# Editing a minibinder against a mycobacterial polyketide cyclase

Target, a polyketide cyclase / dehydrase and lipid transport protein from Mycobacteriaceae: MATVVRAVRVAAPAAEVTKVATDPTVVFPIMGSFGRFDFISRHRDGSEQWDLYLNVGSIHVGGRVRVSPLSTDTLIWQSLRGTRQRARIEVTPAGDGATVTMTMQVYFSGRVTGWLTGQLARGILARNMEAGLQQLRHHIEYGPG

Starting minibinder, 93 residues: MRKLSKEEFEEQWRKVDKIAEKVAKGEKPDEEEVKKVVKVLEQNNEAFALFIVALDDKYGEGGEVIEYFLKAMDKKSLERFRKFAEEYVKKYQ

Structure prediction before any mutation:
Amino acid sequence: MATVVRAVRVAAPAAEVTKVATDPTVVFPIMGSFGRFDFISRHRDGSEQWDLYLNVGSIHVGGRVRVSPLSTDTLIWQSLRGTRQRARIEVTPAGDGATVTMTMQVYFSGRVTGWLTGQLARGILARNMEAGLQQLRHHIEYGPG
Amino acid sequence: MRKLSKEEFEEQWRKVDKIAEKVAKGEKPDEEEVKKVVKVLEQNNEAFALFIVALDDKYGEGGEVIEYFLKAMDKKSLERFRKFAEEYVKKYQ
């Protein structure tokens, strides 16, 4: 299992940051450098299904995920089956602004190549997570457009 | 080492994926096509790194497909790629 954590400081009130960063219908379109997200359905318990495709260059990898019911300061999703990924976006106050922390946990099955594959995947995820978080910061601090 | 254009990257991915599908099924890929693709991978470390992650996602367990490509590379190219991979991770930590 590989865990990648990236965070960005956003110069905006925490309540404003939370409204953007923890609503999948808002944050997912913003983070185009991280991946592509397509809404599929909403379940009666408030959870949702989305198709999530992570960017690996111009290759899109991934599949169906379950997004947990909304909470006040956290957005969580995980794979329904097959590849095991779990992710979350958390917003915490930081002075007069907020920190948005994104955590991804990805499971690798290969033991012989596992170290090499794990290091490469960690680097690619870190790059894409950083880029997506910078898109989010820019959107909140400078607005759409 | 030259970056591939988007079109070149996608074309090479299709070739890599086709070879990988045969390996995953236990079939023998076309040796001439493997040689051509491997030469591109040897010259394009970043593309190969991205393909390794995509192959792991698509073909999963055991790393058999990924090891096939690693074993097909010459030793100097493989060592150069391993150094690239180590530095790539450090850049994005």
């Amino acid at each position: 299992m590989a865990t990648v954590v990236r965070a960005v400081r956003v110069a905006a009130p925490a309540a404003e940051v939370t409204k953007v960063a923890t609503d999948p219908t808002v944050v997912f379109p913003i983070m185009g450098s991280f991946g592509r997200f397509d809404f599929i359905s909403r379940h009666r318990d408030g959870s949702e299904q989305w198709d999530l495709y992570l960017n690996v260059g111009s290759i899109h990898v991934g599949g169906r995920v379950r997004v947990s019911p909304l909470s006040t300061d956290t957005l969580i999703w995980q794979s329904l089956r097959g590849t095991r990924q779990r992710a979350r976006i958390e917003v915490t106050p930081a002075g007069d602004g907020a920190t948005v922390t994104m955590t991804m946990q990805v499971y690798f099955s290969g033991r012989v190549t596992g170290w090499l594959t794990g290091q490469l995947a960690r680097g690619i995820l870190a790059r894409n997570m950083e880029a997506g978080l910078q898109q989010l910061r820019h959107h909140i601090e400078y607005g759409p457009g | 080492m030259r970056k591939l254009s988007k079109e070149e990257f996608e074309e090479q991915w299709r070739k890599v994926d086709k070879i990988a599908e045969k390996v995953a099924k236990g079939e023998k890929p076309d040796e001439e096509e493997v040689k051509k693709v491997v030469k591109v991978l040897e010259q394009n470390n970043e593309a190969f790194a991205l393909f390794i992650v995509a192959l792991d996602d698509k073909y999963g367990e055991g790393g058999e497909v990924i090891e096939y490509f690693l074993k097909a590379m010459d030793k100097k190219s493989l060592e150069r790629f391993r150094k690239f991979a180590e530095e790539y991770v450090k850049k994005y930590q």

The target site combines a strand-and-loop patch around V56, S58, I59 and V61 with a helical face carrying L116, L120, I124 and R127. Every structure and outcome here is computed, and none comes from a binding experiment. Edits always name binder residues, and each variant is compared with the template, the best design so far.

## 1. What does E67K/V89K do?

The variant is predicted to bind more weakly. In the template, E67 lies against target V112 and T113, and V89 against target Q119. With both lysines present the binder has no reliable placement, so neither edit can be singled out.

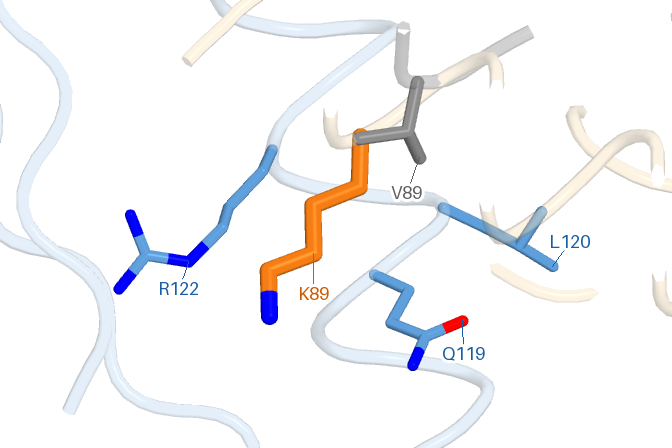
V89K near target Q119, L120 and R122, with the old side chain gray, the new one orange and the target's residues blue. Here and below, any dashes link polar atoms that lie close in one sampled model; some don't hold up in repeat predictions, and the text doesn't count them.

## 2. How does W13K/V53A fare?

It is predicted to bind worse. Binder W13 covers target I59, while V53 nestles among target V56, L120, A121 and I124. The new contacts are uncertain, but both edits remove nonpolar surface from a greasy site, a likely cost.

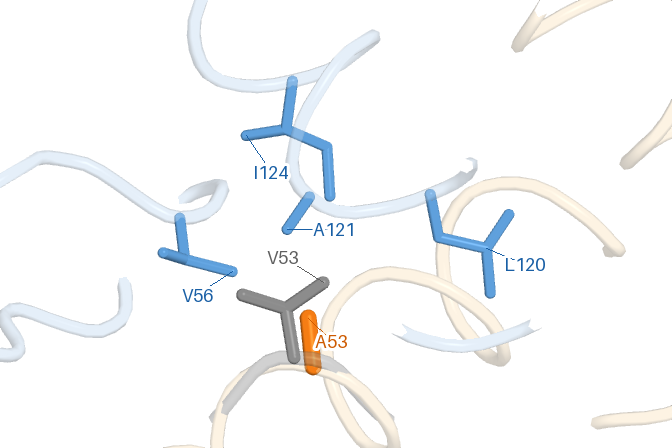
V53A, laid onto the template's pose, among target V56, L120, A121 and I124.

## 3. What follows from M73L/K75E?

Predicted binding is about the same, and the template stays. Neither position keeps steady contact with the target before or after, which probably explains why even a charge reversal is tolerated.

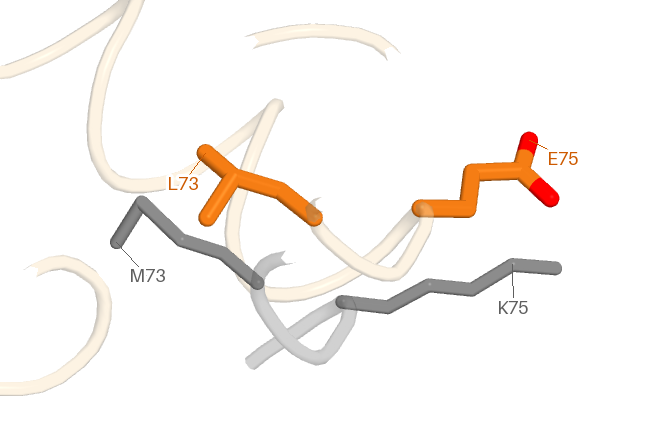
M73L and K75E, with no target residue close enough to draw.

## 4. What happens with E67L/Y92L?

This pair is predicted to bind more weakly. Besides replacing the glutamate beside target V112 and T113, it removes a ring that rests on target G123 and R127. Leucine could in principle keep Y92's backbone hydrogen bond to target R6, but the complex is too uncertain to tell.

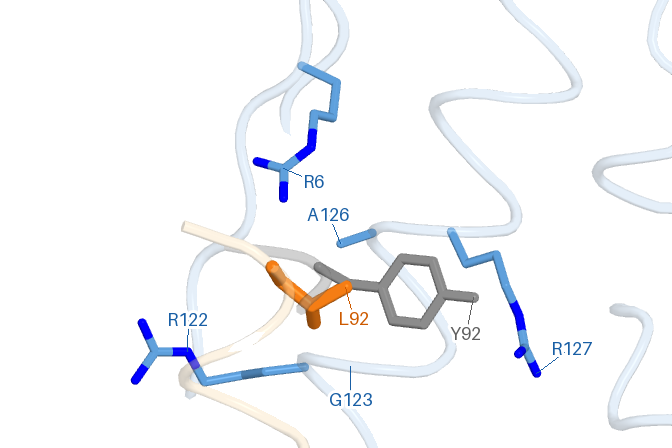
Y92L near target R6, G123, A126 and R127.

## 5. How does L50W/D56F compare?

The variant is predicted to bind worse and settles into no dependable pose. Binder L50 originally fits against target V56 and I124, and binder D56 against target T117. Two larger aromatic side chains may crowd this face of the binder's third helix.

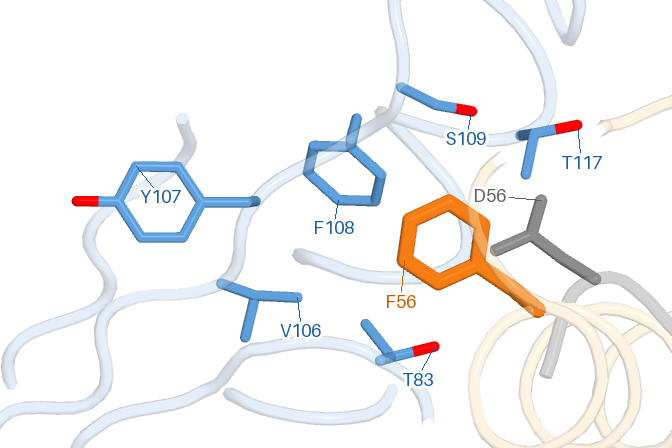
D56F near target T83, V106, F108 and T117.

## 6. What is the effect of D57R/E61A?

Binding is predicted to be essentially unchanged, so the edits are not kept. Binder D57 touches target V61 and hydrogen-bonds to target T83; arginine gives up that bond but also reaches target L54. A61 only grazes target S109, where E61 rested, although the backbone of binder G62 now bonds there. Binder E46 loses its salt bridge to target R127. The gains and losses may roughly cancel.

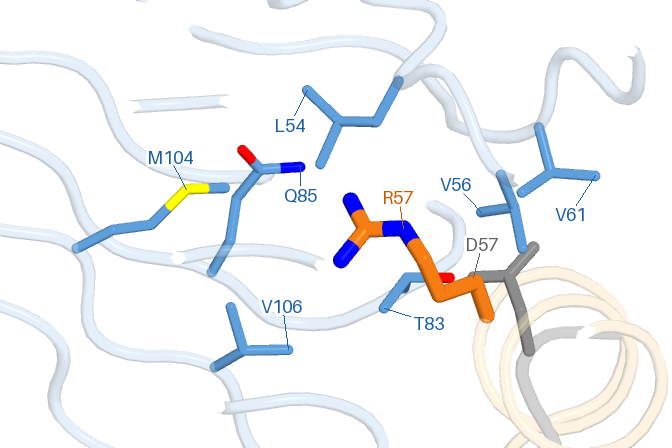
D57R among target L54, V56, V61 and T83.

## 7. Where does W13E/F81M lead?

It leads to a design predicted to bind more weakly. The template's W13 and F81 rings lie on target I59 and L116, respectively. No trustworthy pose emerges for the variant, though a carboxylate seems a poor partner for isoleucine, and methionine may replace a flat ring imperfectly.

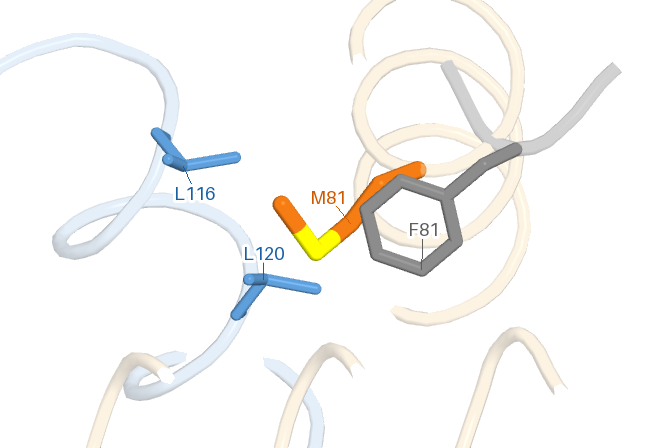
F81M beside target L116 and L120.

## 8. What about W13K/E67R?

The binder is predicted to bind worse. Positive charges replace the tryptophan on target I59 and the glutamate on target V112 and T113, and their placement is unresolved. None of those target residues offers a complementary charge, which may contribute.

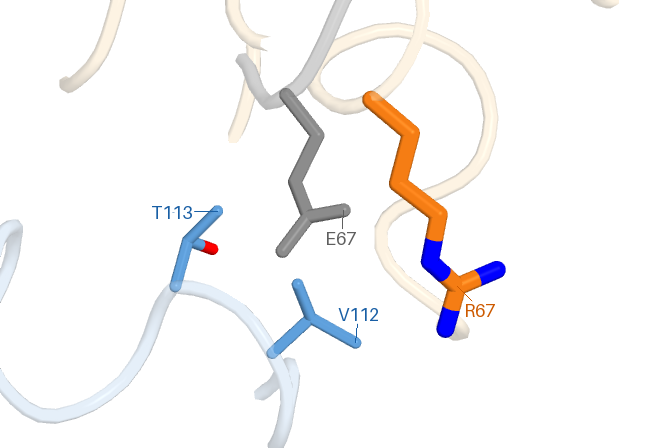
E67R beside target V112 and T113.

## 9. What does W13Y/V53I change?

This variant is predicted to bind more weakly, although both edits are conservative. Its pose is unreliable. Tyrosine may cover target I59 less well than tryptophan, or the space between target V56, L120, A121 and I124 may suit valine closely. Both smaller and larger residues at binder position 53 accompany a setback, but always alongside a W13 edit.

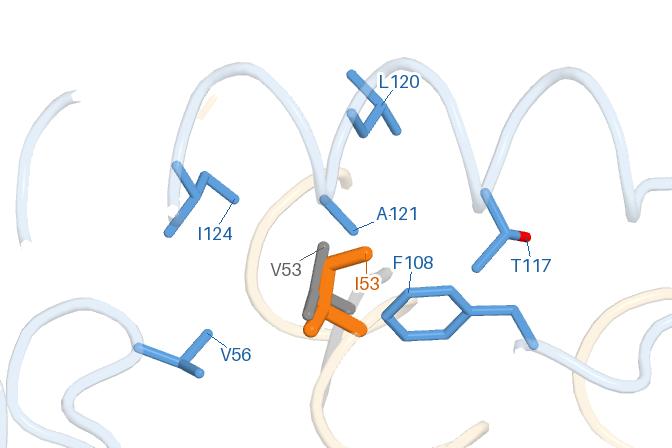
V53I among target V56, L120, A121 and I124.

## 10. How does E10K/L50W turn out?

It is predicted to bind worse, with no clear docking arrangement. Binder E10 hydrogen-bonds to target S58, and lysine cannot accept a hydrogen bond as glutamate can. L50W also appears in variant 5, suggesting, without isolating the cause, that tryptophan fits poorly against target V56 and I124.

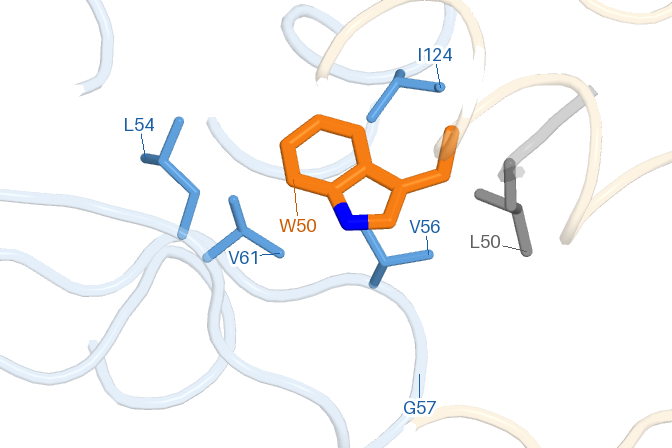
L50W near target V56, G57 and I124.

## 11. What comes of D57W/R82F?

The variant is predicted to bind more tightly and becomes the template. Tryptophan trades the aspartate's hydrogen bond to target T83 for broader packing on target L52, L54, V61 and Q85, plus a hydrogen bond to the V61 backbone. Binder R82 had no steady partner, whereas F82 reaches target T113 and L116.

Covering more nonpolar surface plausibly outweighs the losses, including the salt bridge from binder E46 to target R127. Either edit, or both, could be responsible.

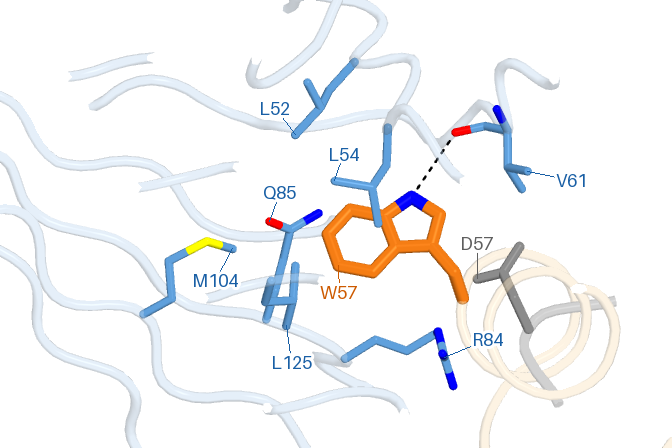
D57W among target L52, L54, V61 and Q85.

## 12. How does the template respond to E86V/V89M?

The edited binder is predicted to bind worse. Position 86 stays marginal, brushing target W115 instead of L116. M89 keeps target Q119 but loses valine's contact with target L120, and binder A85 and Y88 lose their packing on target L116 and L120, respectively. A looser fit along the binder's fifth helix may outweigh gains elsewhere.

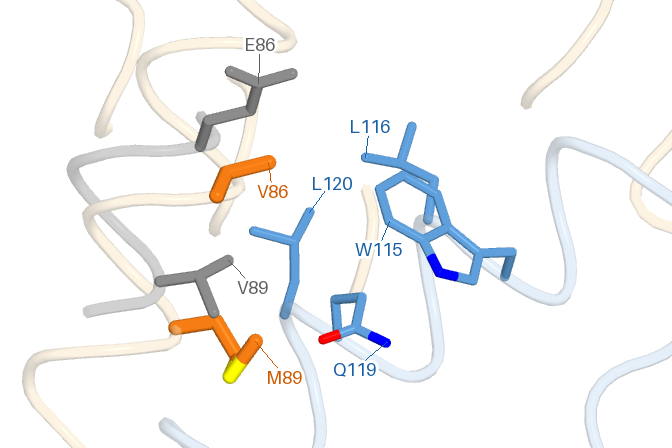
V89M and E86V near target W115, L116, Q119 and L120.

## 13. What results from K6R/A49M?

This combination is predicted to bind more weakly. R6 meets target S58 as lysine did, and M49 meets target L120 as alanine did. The contacts do not explain the result.

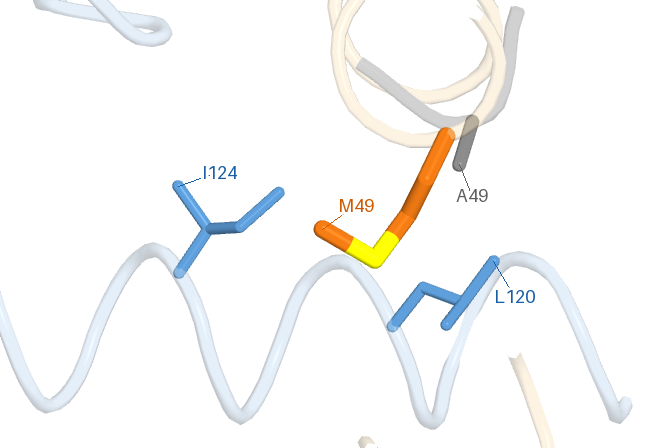
A49M beside target L120 and I124.

## 14. How does I66V/E67N perform?

Predicted binding holds about level, and the template is retained. Position 66 goes from grazing target T117 to grazing target T113, while N67 touches target V112 more lightly than glutamate did. These contacts appear peripheral, or a new backbone hydrogen bond from binder G62 to target S109 may compensate.

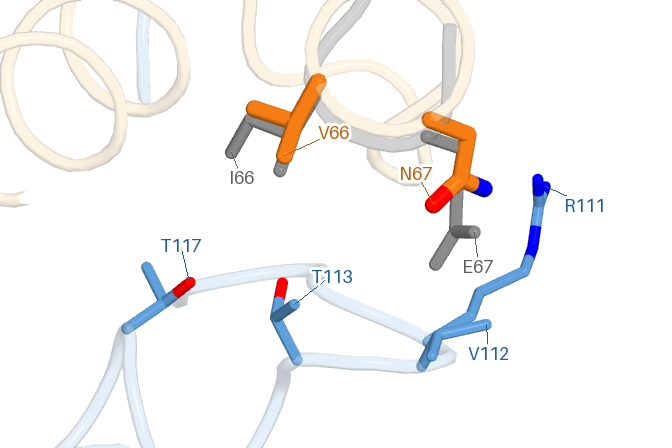
E67N and I66V near target R111, V112, T113 and T117.

## 15. What happens with A54F/E67Q?

The variant is predicted to bind far worse and cannot be placed with confidence. Binder A54 sits against target V56, and E67 against target V112. Since variant 14 tolerates an amide at position 67, crowding by the bulky F54 is the likelier cause, though it is not tested alone.

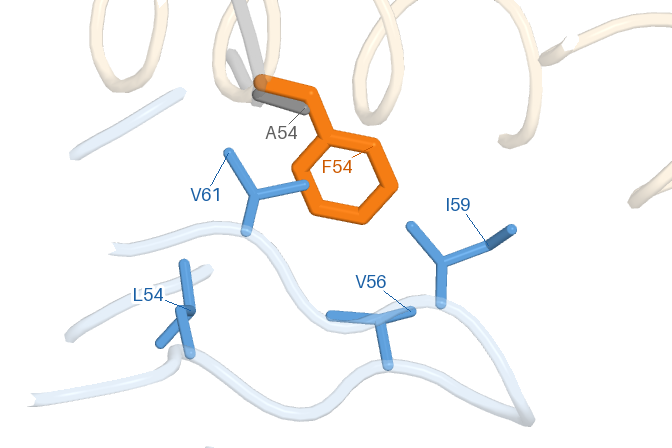
A54F near target L54, V56, I59 and V61.

## 16. What does F9Y/E10D do?

It is predicted to bind more weakly. Y9 keeps phenylalanine's contact with target I59 and adds a hydrogen bond to the backbone of target V56. The shorter D10 still bonds to target S58 but no longer packs against it. That loss, or the cost of stripping water from the new hydroxyl, may offset the added bond.

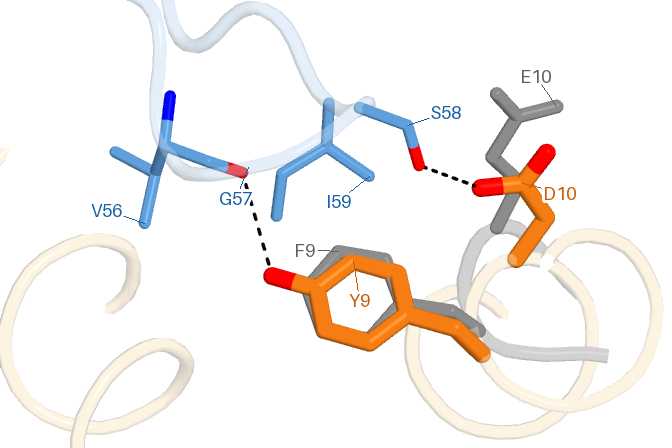
F9Y and E10D beside target V56, G57, S58 and I59.

## 17. How does F82V/Y92R fare?

The pair is predicted to bind worse. Valine loses phenylalanine's hold on target T113 and L116. Binder Y92 packs against and hydrogen-bonds to target R127; arginine retains the contact with target G123 but brings a positive charge close to R127. Lost packing and repulsion are both plausible causes.

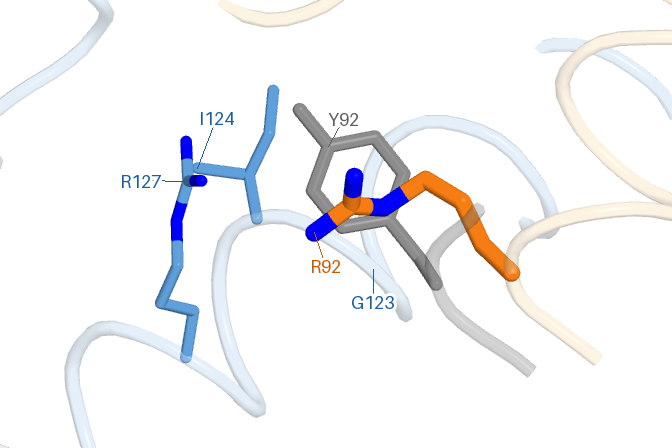
Y92R near target G123, I124 and R127.

## 18. What is the effect of F84W/Y88F?

This variant is predicted to bind far more tightly, and both edits are carried forward. Binder Y88 touches target L120, whereas F88 spreads across target L120, G123 and I124. W84 only skims target L120, and F84 had no steady contact. Binder E46 regains its salt bridge to target R127, while W57 loses its hydrogen bond to target V61.

Removing the hydroxyl may let ring 88 settle onto the nonpolar helix, but W84 could also help by adjusting the binder's own packing.

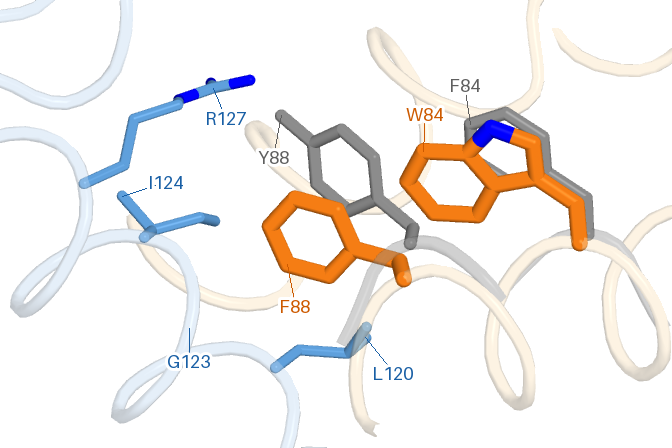
Y88F and F84W near target L120, G123, I124 and R127, with the old binder laid onto the new pose.

## 19. What follows from W57D/Y92F?

The variant is predicted to bind more weakly, so the template stands. Binder W57 contacts target L54, V56, V61, T83, V106, F108 and A121; aspartate keeps only V61 and a hydrogen bond to T83. F92 preserves the backbone bond to target R6 and packing on target A126 and R127, exchanging G123 for E130. Emptying the tryptophan's pocket seems the likelier cost, although the edits are not separated.

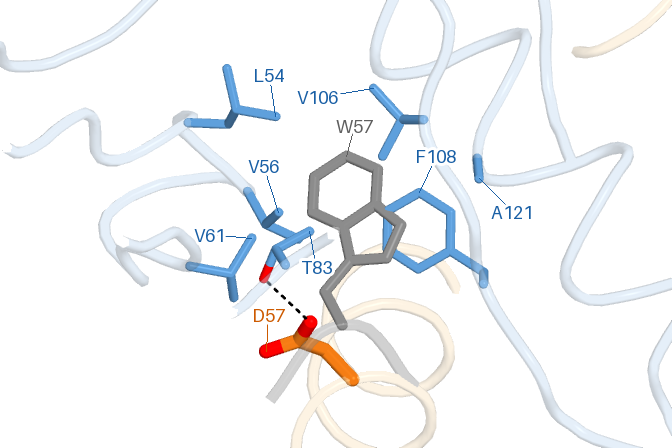
W57D among target L54, V56, V61, T83, V106, F108 and A121.

## Which design comes out on top?

Variant 18, carrying D57W/R82F/F84W/Y88F, is the best overall and is predicted to bind far better than the starting design.

Its sequence: MRKLSKEEFEEQWRKVDKIAEKVAKGEKPDEEEVKKVVKVLEQNNEAFALFIVALDWKYGEGGEVIEYFLKAMDKKSLERFFKWAEEFVKKYQ

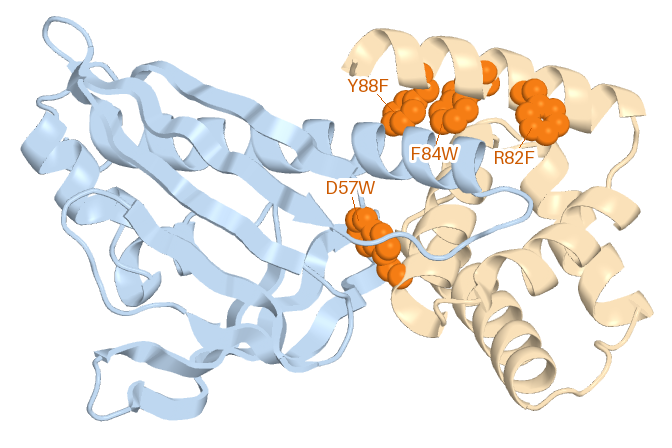
The whole final complex, with the target pale blue, the binder pale orange and the side chains that differ from the start as orange spheres.

## What does this target want from a binder?

The predictions favor broad, closely fitted nonpolar packing, though paired edits make each position's role an inference. On the binder's third helix, that means a large aromatic at 57 for the pocket around target L54, V61 and F108, with compact hydrophobic residues at A49, L50, V53 and A54. Along the target helix, they favor binder F82 on target L116, F88 across target L120 to I124 with W84 alongside, and Y92 against target R127, which also pairs with binder E46. At the target's S58 and I59 loop, they favor keeping binder E10 for its hydrogen bond and F9 and W13 as aromatic cover.

The predictions argue against extra bulk at binder positions 49, 50, 53 and especially 54, against shrinking 53, 57 or 82, and against a charge at 13 or a positive charge facing target R127. Added hydrogen bonds do not reliably improve predicted binding; both improvements come with aromatic rings covering more of the target's nonpolar surface.